# Variants of an antibody Fv against a bacterial 4a-hydroxytetrahydrobiopterin dehydratase

The target is a bacterial 4a-hydroxytetrahydrobiopterin dehydratase, an enzyme that helps recycle the tetrahydrobiopterin cofactor. The sequence used may be a single domain of it.

Target sequence: MEPWQETKNGLVKVFKLRNFLKAIDFVNDVAKIAEAQKHHPDILLHSYNQVKITSITHEEGEITCKDYDLAKEIDLLLQK

The binder is an antibody Fv, with residues numbered sequentially along each chain.

Starting design: VH: EVKLLESGPGLVQPSQTLSLTCTVSGFSITRYYMSWVRQPPGKGLEWIAAIDKSGTTYYNSALKSRLSINRDTSKSQVFLKMNSLQTEDTAIYFCTRGVDSTSLSYWGPGTMVTVSS VL: DIQMTQSPPSLSASLGDKVTITCQASQDIRSRFAWYQQKPGKAPRQLIRYATFLRLGTPSRFSGSGSGRDFSFSISNVASEDIASYYCLQGYSGFTFGAGTKLEIK

Computed backbone of the complex, before any changes:
Amino acid sequence: MEPWQETKNGLVKVFKLRNFLKAIDFVNDVAKIAEAQKHHPDILLHSYNQVKITSITHEEGEITCKDYDLAKEIDLLLQK
Amino acid sequence: EVKLLESGPGLVQPSQTLSLTCTVSGFSITRYYMSWVRQPPGKGLEWIAAIDKSGTTYYNSALKSRLSINRDTSKSQVFLKMNSLQTEDTAIYFCTRGVDSTSLSYWGPGTMVTVSS
Amino acid sequence: DIQMTQSPPSLSASLGDKVTITCQASQDIRSRFAWYQQKPGKAPRQLIRYATFLRLGTPSRFSGSGSGRDFSFSISNVASEDIASYYCLQGYSGFTFGAGTKLEIK
């Protein structure tokens, strides 16, 4: 599993799922976390089974604890 | 471009008051935590004071009785005042910026303060 | 007050080694924790933030792990440019640095 990358545009990670339906399931699971935390990433499903998550705190123009908290919860989705 | 620059007296005598200024450019000091960190020659880093986005101040408990941190937002400056200097206060003093309490991510080059008679 | 116990105080390593530095907090600080590198005569540079996240520009041979009270920092494939002192920092309540670890290459 690749680590999250800090970029000028935010905290970024690409997740590769088994297939398109699993990628959709993952997107919906990320959406639930985002709603619970009231902090929403950019979510891009592309290339059949890849989901790119980008999180930044727009009101600050920077990566903050909100982004790191979101990232940690998203990583937990893939641990069973 | 984010820049921080410390300035101060260099040499001071024991019992005197230290006054340091951190002048910044490239950002507004009201959007970040601003901190002072010192390092005695050959020793480790010691955080001494911070001022948060709202102007609330925080101090290292061992030094609190001698410290004051303030800012002037119109001049983009953060100030540190330390009373009753002793030779043990000899150190490089760094100004730092963080976005939240987990992050002292931008540092000035530091200014040397020597306390000696 | 939160105390940070960093060990070891110094390390000597050969090029290509893996080294590990640890910090222990006196209470649960969740992941409000960072690692810094300081080369002689320079200001510290933040390498890792929020315990495990590499800052932009930090080489991938650096890693951090842990949460709560126990934190670890590793350099795989140590290089000559890694000669420096390393400090942990808690930012849960105020700020507290560990005492530092000096890394030398033999």
């Amino acid at each position: 599993m690749e680590p999250w990358q800090e970029t000028k545009n935010g905290l970024v990670k690409v997740f590769k799922l088994r297939n398109f339906l699993k990628a959709i399931d993952f997107v919906n699971d990320v959406a639930k976390i985002a709603e619970a935390q009231k902090h929403h990433p950019d979510i891009l499903l592309h290339s059949y089974n890849q989901v790119k998550i980008t999180s930044i705190t727009h009101e600050e123009g920077e990566i903050t604890c909100k982004d790191y908290d979101l990232a940690k919860e998203i990583d937990l989705l893939l641990q069973k | 471009e984010v820049k921080l620059l410390e300035s101060g007296p260099g040499l001071v005598q024991p019992s005197q008051t230290l006054s340091l200024t951190c002048t910044v450019s490239g950002f507004s000091i009201t959007r970040y935590y601003m901190s002072w960190v010192r390092q005695p020659p050959g020793k480790g880093l010691e955080w001494i004071a911070a001022i948060d986005k709202s102007g609330t101040t925080y101090y290292n408990s061992a030094l609190k009785s001698r410290l004051s941190i303030n800012r002037d937002t119109s001049k983009s400056q953060v100030f540190l005042k330390m009373n009753s200097l002793q030779t043990e206060d000899t150190a490089i003093y760094f100004c730092t910026r963080g976005v939240d309490s987990t992050s002292l991510s931008y540092w000035g080059p530091g200014t040397m303060v020597t306390v000696s008679s | 007050d939160i105390q940070m116990t960093q060990s070891p105080p110094s390390l000597s390593a050969s090029l290509g080694d893996k080294v590990t530095i640890t910090c222990q907090a006196s209470q649960d600080i969740r992941s409000r924790f960072a690692w810094y590198q300081q080369k002689p005569g320079k200001a510290p540079r933040q390498l890792i933030r929020y315990a495990t996240f590499l800052r932009l520009g930090t080489p991938s041979r650096f890693s951090g792990s842990g949460s709560g009270r126990d934190f670890s920092f590793s350099i795989s494939n140590v290089a000559s440019e890694d000669i420096a002192s390393y400090y942990c920092l808690q930012g849960y309540s105020g700020f507290t640095f560990g005492a530092g670890t000096k890394l030398e290459i033999k």

No laboratory measurements stand behind this account; the structures and the binding outcomes alike are computer predictions.

The site on the target combines helix residues (E59, E60, C65, Y68, D69, A71 and K72), strand residues (E6 and L11) and loop residues (W4, E62, I63 and T64). It has two characters. Around E59, E60 and E62 it is strongly acidic, and in the starting model this part faced VH. Around Y68, A71, L11 and W4 it offers aromatic and nonpolar surface, with D69, K72 and E6 as charged neighbors, and this part faced mainly VL. C65 lay between the two and was touched by both chains.

1. The first variant carried one edit in CDR-H3, VH V99→P. In the starting design V99 packed against the target's E62, using a small nonpolar side chain at the edge of the acidic patch. The predicted affinity annotation for this edit was a decline from the best design so far, which remained the starting design. P99 could not be placed reliably against the target in the model. Proline is more rigid than valine, so the loop may not have settled as well here, but the contacts alone do not prove it.

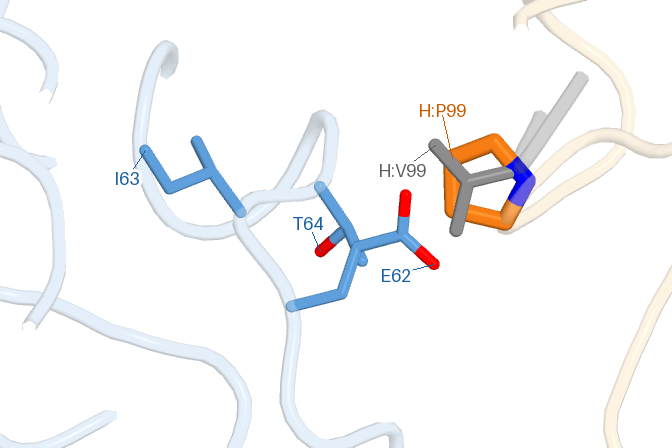
Close-up of VH V99→P, with the old side chain in gray, the new one in orange and target residues E62, I63 and T64 in blue. Dashes in these pictures mark polar contacts in a single prediction; the text counts only contacts that most of the models share.

2. The next variant paired VH R31→V in CDR-H1 with VH D100→S in CDR-H3. The side chain of R31 had hydrogen-bonded to the backbone of the target's E60. That of D100 had hydrogen-bonded to the backbone of C65 and also packed on that residue. Predicted affinity for the target after the two edits was reduced, and the starting design stayed in place. Neither V31 nor S100 had a dependable modelled position at the interface. Valine cannot make the side-chain hydrogen bond that arginine made, which probably contributed, but the pair was tested together and the loss cannot be divided between them.

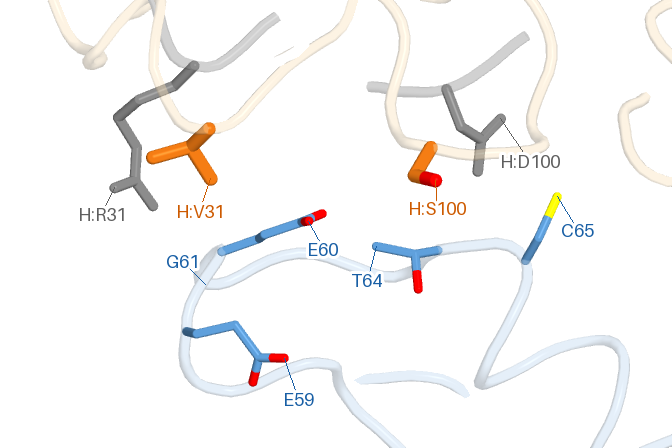
Close-up of VH R31→V and VH D100→S, with target residues E59, E60, G61, T64 and C65.

3. Attention moved to VL, with R49→V in the framework and Y50→G in CDR-L2. R49 had packed on the target's Y68 and hydrogen-bonded to it. Y50 had packed on C65, Y68 and K72 and hydrogen-bonded to D69. In terms of binding the target, the two edits together presumably made the binder far superior to the best design so far, and both were carried forward. V49 still packed on Y68, while G50 formed a hydrogen bond to K72 through its own backbone. Elsewhere, VL S31 now packed on K72, and the backbone of VL L56 hydrogen-bonded to E6. Smaller side chains may have let VL sit better against the helix, although several direct contacts were given up and neither edit can claim the gain alone.

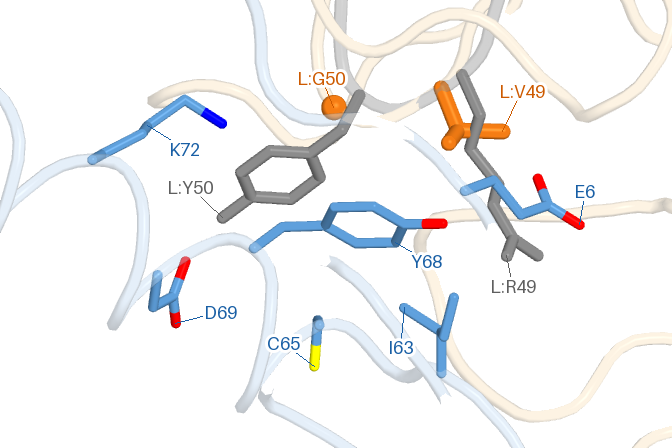
Close-up of VL R49→V and VL Y50→G, with target residues E6, I63, C65, Y68, D69 and K72.

4. The following variant made two edits in CDR-L2, VL G50→F and VL L56→D. G50 had given a backbone hydrogen bond to the target's K72. L56 had packed on E6 and hydrogen-bonded to it through its backbone. The affinity annotation, again a prediction, was a decline from the best design so far, so G50 and L56 were kept. F50 packed on C65, Y68, D69 and K72, yet this broad contact did not rescue the variant. D56 made only marginal contact with E6, as might be expected when one acidic side chain faces another. The two edits were not separated, so the fault may lie with either or both.

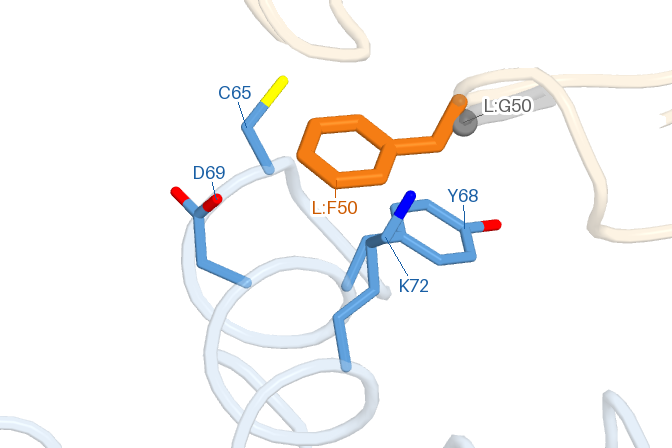
Close-up of VL G50→F, with target residues C65, Y68, D69 and K72.

5. Position 99 of CDR-H3 came up again, this time as VH V99→W. In the best design so far, V99 packed on the target's T64. Predicted affinity for the target after this edit was reduced, and V99 was retained. W99 also packed on T64, so the local contact survived. Around it, R31 gained a salt bridge with E60, but K53 lost its own salt bridge with that residue and D100 lost its hydrogen bond to the backbone of C65. The bulk of tryptophan probably disturbed its neighbors more than it helped.

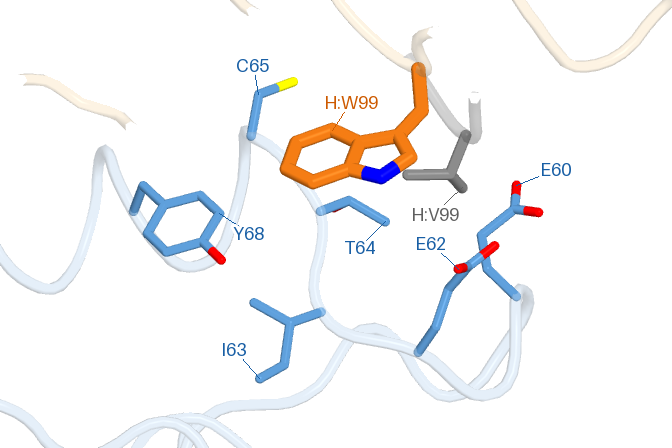
Close-up of VH V99→W, with target residues E60, E62, I63, T64, C65 and Y68.

6. In CDR-H2 the edit was VH K53→Y. K53 had formed a salt bridge with the target's E60, a direct pairing of positive and negative charge. In terms of binding the target, this edit presumably made the binder far inferior to the best design so far, and K53 stayed. Y53 had no reliable placement against the target. The likely reason is simple: tyrosine is neutral and cannot replace lysine's charge opposite a glutamate.

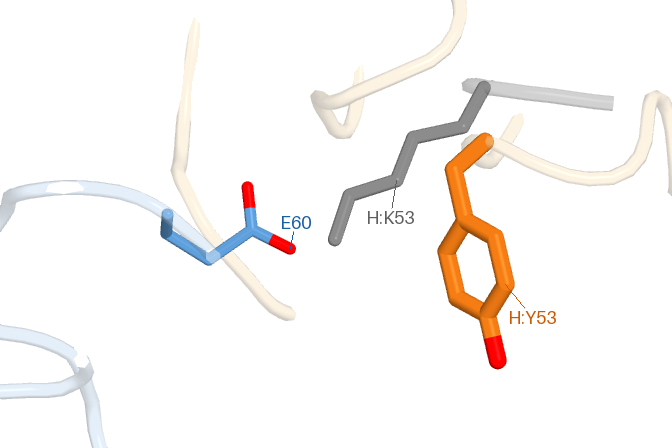
Close-up of VH K53→Y, with target residue E60.

7. Two edits on different chains were then combined, VH D100→A and VL F53→Y. The side chain of D100 hydrogen-bonded to the backbone of the target's C65 and packed on the same residue. F53, in CDR-L2, packed on W4, L11, Y68, A71 and K72, the broadest nonpolar contact in the interface. The computed affinity annotation was a steep decline from the best design so far, and neither edit was kept. Neither new residue was confidently positioned at the interface. Alanine cannot make the aspartate's side-chain hydrogen bond, and tyrosine brings a polar hydroxyl into a largely nonpolar setting. Either change could plausibly hurt, and the variant does not say which mattered more.

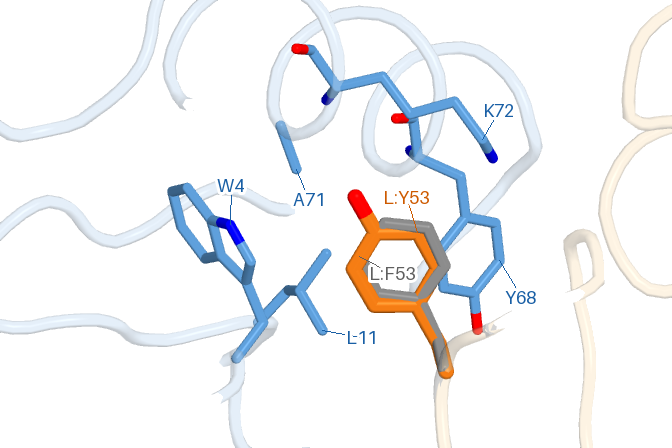
Close-up of VL F53→Y, the variant laid onto the earlier design's pose, with target residues W4, L11, Y68, A71 and K72.

8. Position 56 of CDR-L2 was tried alone, as VL L56→K. L56 packed on the target's E6 and hydrogen-bonded to it through its backbone. Predicted affinity for the target after the edit was reduced, and L56 remained. K56 kept the backbone hydrogen bond but lost the packing, and no salt bridge to E6 appeared in the model, although the charges are opposite. Farther away, VH R97 lost its salt bridge with E62, VL S31 its packing on K72, and VL G50 its backbone hydrogen bond to K72. These losses agree with the poorer outcome, but why an edit at position 56 should cause them is unclear.

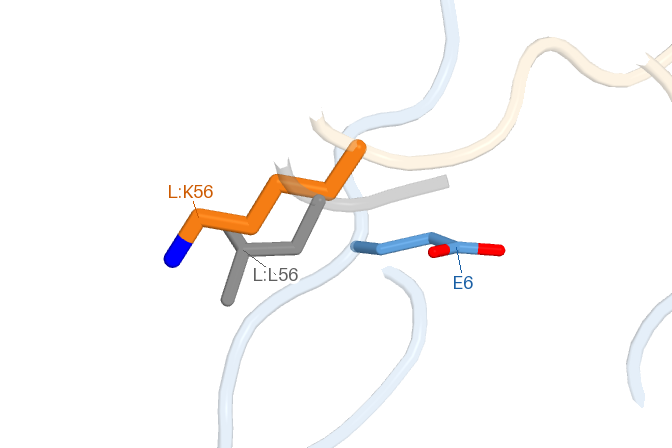
Close-up of VL L56→K, with target residue E6.

9. In CDR-L1 the edit was VL R32→W. In the best design so far, R32 packed on the target's C65 and formed a salt bridge with D69. In terms of binding the target, the edit presumably made the binder far inferior to that design, and R32 was kept. W32 could not be located with confidence at the interface. Tryptophan is large and uncharged, so the loss of the ionic partner for D69 is the likeliest cause.

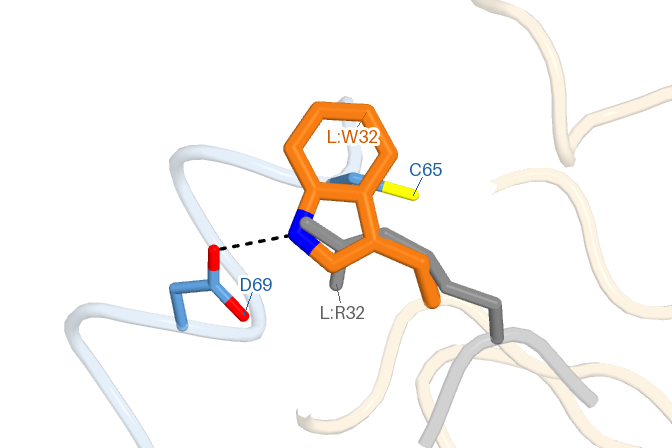
Close-up of VL R32→W, with target residues C65 and D69.

10. Next came VH Y32→K in CDR-H1. Y32 had packed on the target's E62 and hydrogen-bonded to it. The predicted affinity annotation was an improvement over the best design so far, and K32 was carried forward along with the VL edits V49 and G50. The new lysine formed a salt bridge with E62, and its side chain hydrogen-bonded to the backbone of E60. A positive charge probably suits this glutamate-rich surface better than a neutral aromatic ring.

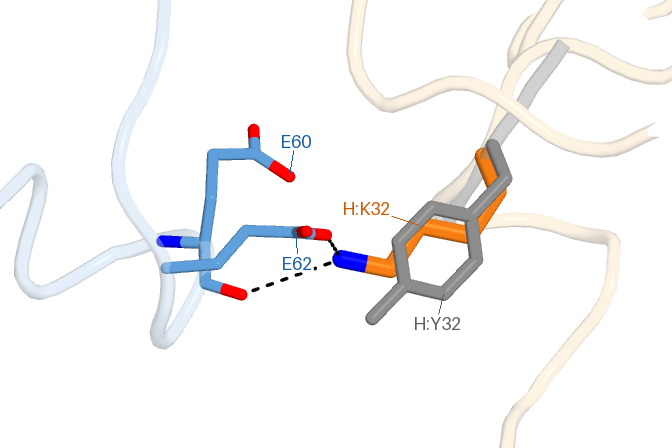
Close-up of VH Y32→K, with target residues E60 and E62.

11. The neighboring residue was edited alone in VH R31→L. In the updated best design, R31 used its side chain to hydrogen-bond to the backbone of the target's E59. Predicted affinity for the target after this edit was reduced, so R31 stayed. L31 made only a glancing contact with E60. Leucine has neither charge nor hydrogen-bonding ability in its side chain, which likely makes it a poor match for the acidic patch.

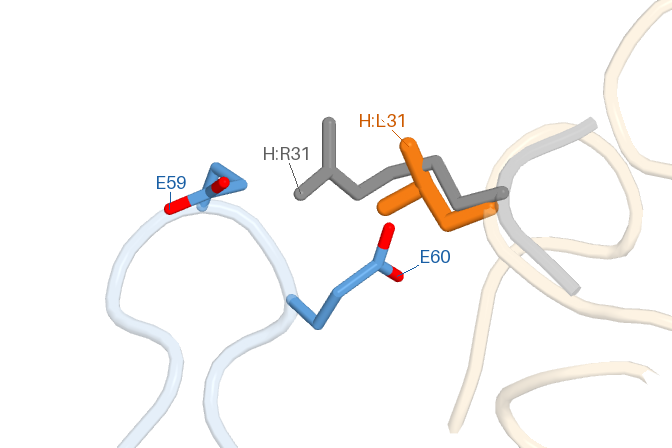
Close-up of VH R31→L, with target residues E59 and E60.

12. CDR-H3 was revisited with VH V99→Y. In the best design so far, V99 packed on the target's E60, E62 and T64. In terms of binding the target, this edit presumably made the binder inferior to that design, and V99 was kept once more. Y99 still packed on E62 and T64 but no longer on E60. The larger, more polar side chain seems to have gained nothing from its extra size.

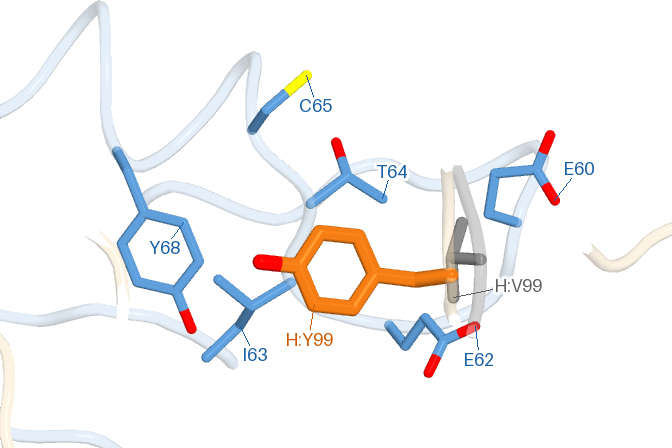
Close-up of VH V99→Y, with target residues E60, E62, I63, T64, C65 and Y68.

13. VH V99→P was then made again, now in a design that also carried VH K32, VL V49 and VL G50. V99 was packing on the target's E60, E62 and T64, as before. The modelled affinity annotation was an improvement over the best design so far, and P99 was carried forward. P99 packed on E62 and T64. Nearby, R31 gained a salt bridge with E60 and T102 gained packing on C65. The same edit had fared worse in the starting design, so its effect appears to depend on the surroundings; compact, rigid proline may fit this version of the interface better, but the contacts do not show which earlier edit made the difference.

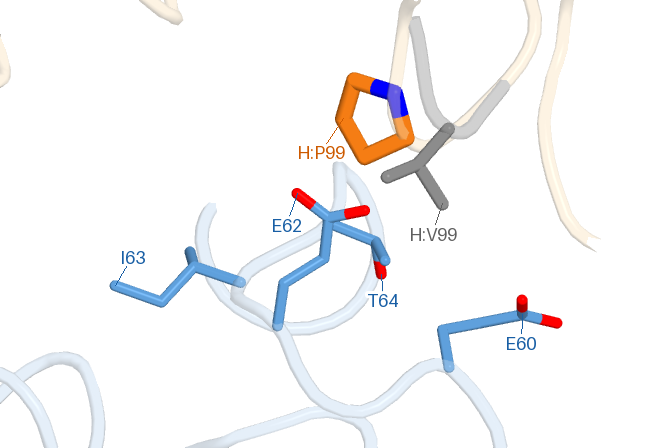
Close-up of VH V99→P in the later design, with target residues E60, E62, I63 and T64.

14. VL R32→D reversed the charge in CDR-L1. R32 packed on the target's C65 and paired with D69 in a salt bridge. Predicted affinity for the target after the edit was reduced, and R32 was retained. D32 held no stable contact with the target. An aspartate near D69 sets like charge against like, which probably explains the result.

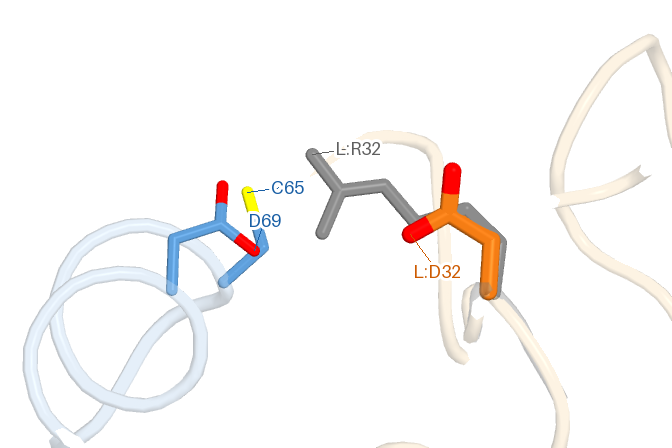
Close-up of VL R32→D, with target residues C65 and D69.

15. The last edit was VL T52→A in CDR-L2. T52 made only a slight contact with the target's K72. In terms of binding the target, the edit presumably made the binder about on par with the best design so far, and T52 was left in place. A52 had no lasting contact with the target, and the backbone hydrogen bond from G50 to K72 also disappeared from the model. With so little contact at stake, trimming threonine to alanine probably cost little.

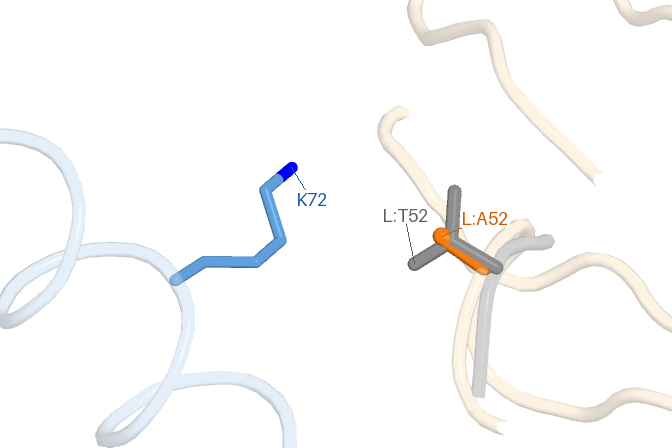
Close-up of VL T52→A, with target residue K72.

The overall best was therefore the design from the thirteenth variant, carrying VH Y32→K, VH V99→P, VL R49→V and VL Y50→G. It was predicted to bind far better than the starting design, and its modelled interface was confident.

Final design: VH: EVKLLESGPGLVQPSQTLSLTCTVSGFSITRKYMSWVRQPPGKGLEWIAAIDKSGTTYYNSALKSRLSINRDTSKSQVFLKMNSLQTEDTAIYFCTRGPDSTSLSYWGPGTMVTVSS VL: DIQMTQSPPSLSASLGDKVTITCQASQDIRSRFAWYQQKPGKAPRQLIVGATFLRLGTPSRFSGSGSGRDFSFSISNVASEDIASYYCLQGYSGFTFGAGTKLEIK

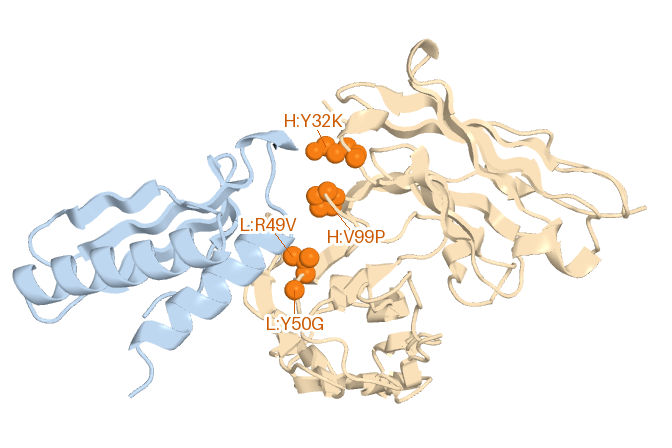
The whole final complex, with the target in pale blue, the binder in pale orange and the side chains that differ from the start as orange spheres.

What this target wants from a binder, as far as the predictions show, is a positively charged VH surface beside a VL surface that is compact in places and nonpolar at its center. On VH, they favor arginine at 31, lysine at 32 and lysine at 53, facing E59, E60 and E62; neutral replacements at 31 and 53 did worse, though one of those at 31 was tested only with a second edit. Position 99 favors a compact nonpolar residue over tryptophan or tyrosine, with proline useful only in the later setting. D100 appears worth keeping for its bond to the backbone of C65, but it was changed only in combination with other edits. On VL, R32 should stay positive to pair with D69, since both a bulky neutral residue and an acidic one did worse. Valine at 49 and glycine at 50 were favored as a pair. F53 fills the nonpolar surface formed by W4, L11, Y68 and A71 and looks best left as phenylalanine, though its one replacement came with another edit. Leucine at 56 was preferred to lysine, and probably to aspartate, while 52 seems tolerant. VH R97 and VL R55, which form salt bridges with E62 and E6, were never varied, so their importance is only inferred. The things to avoid are acidic side chains facing D69, loss of positive charge opposite the glutamates, and added bulk at VH 99.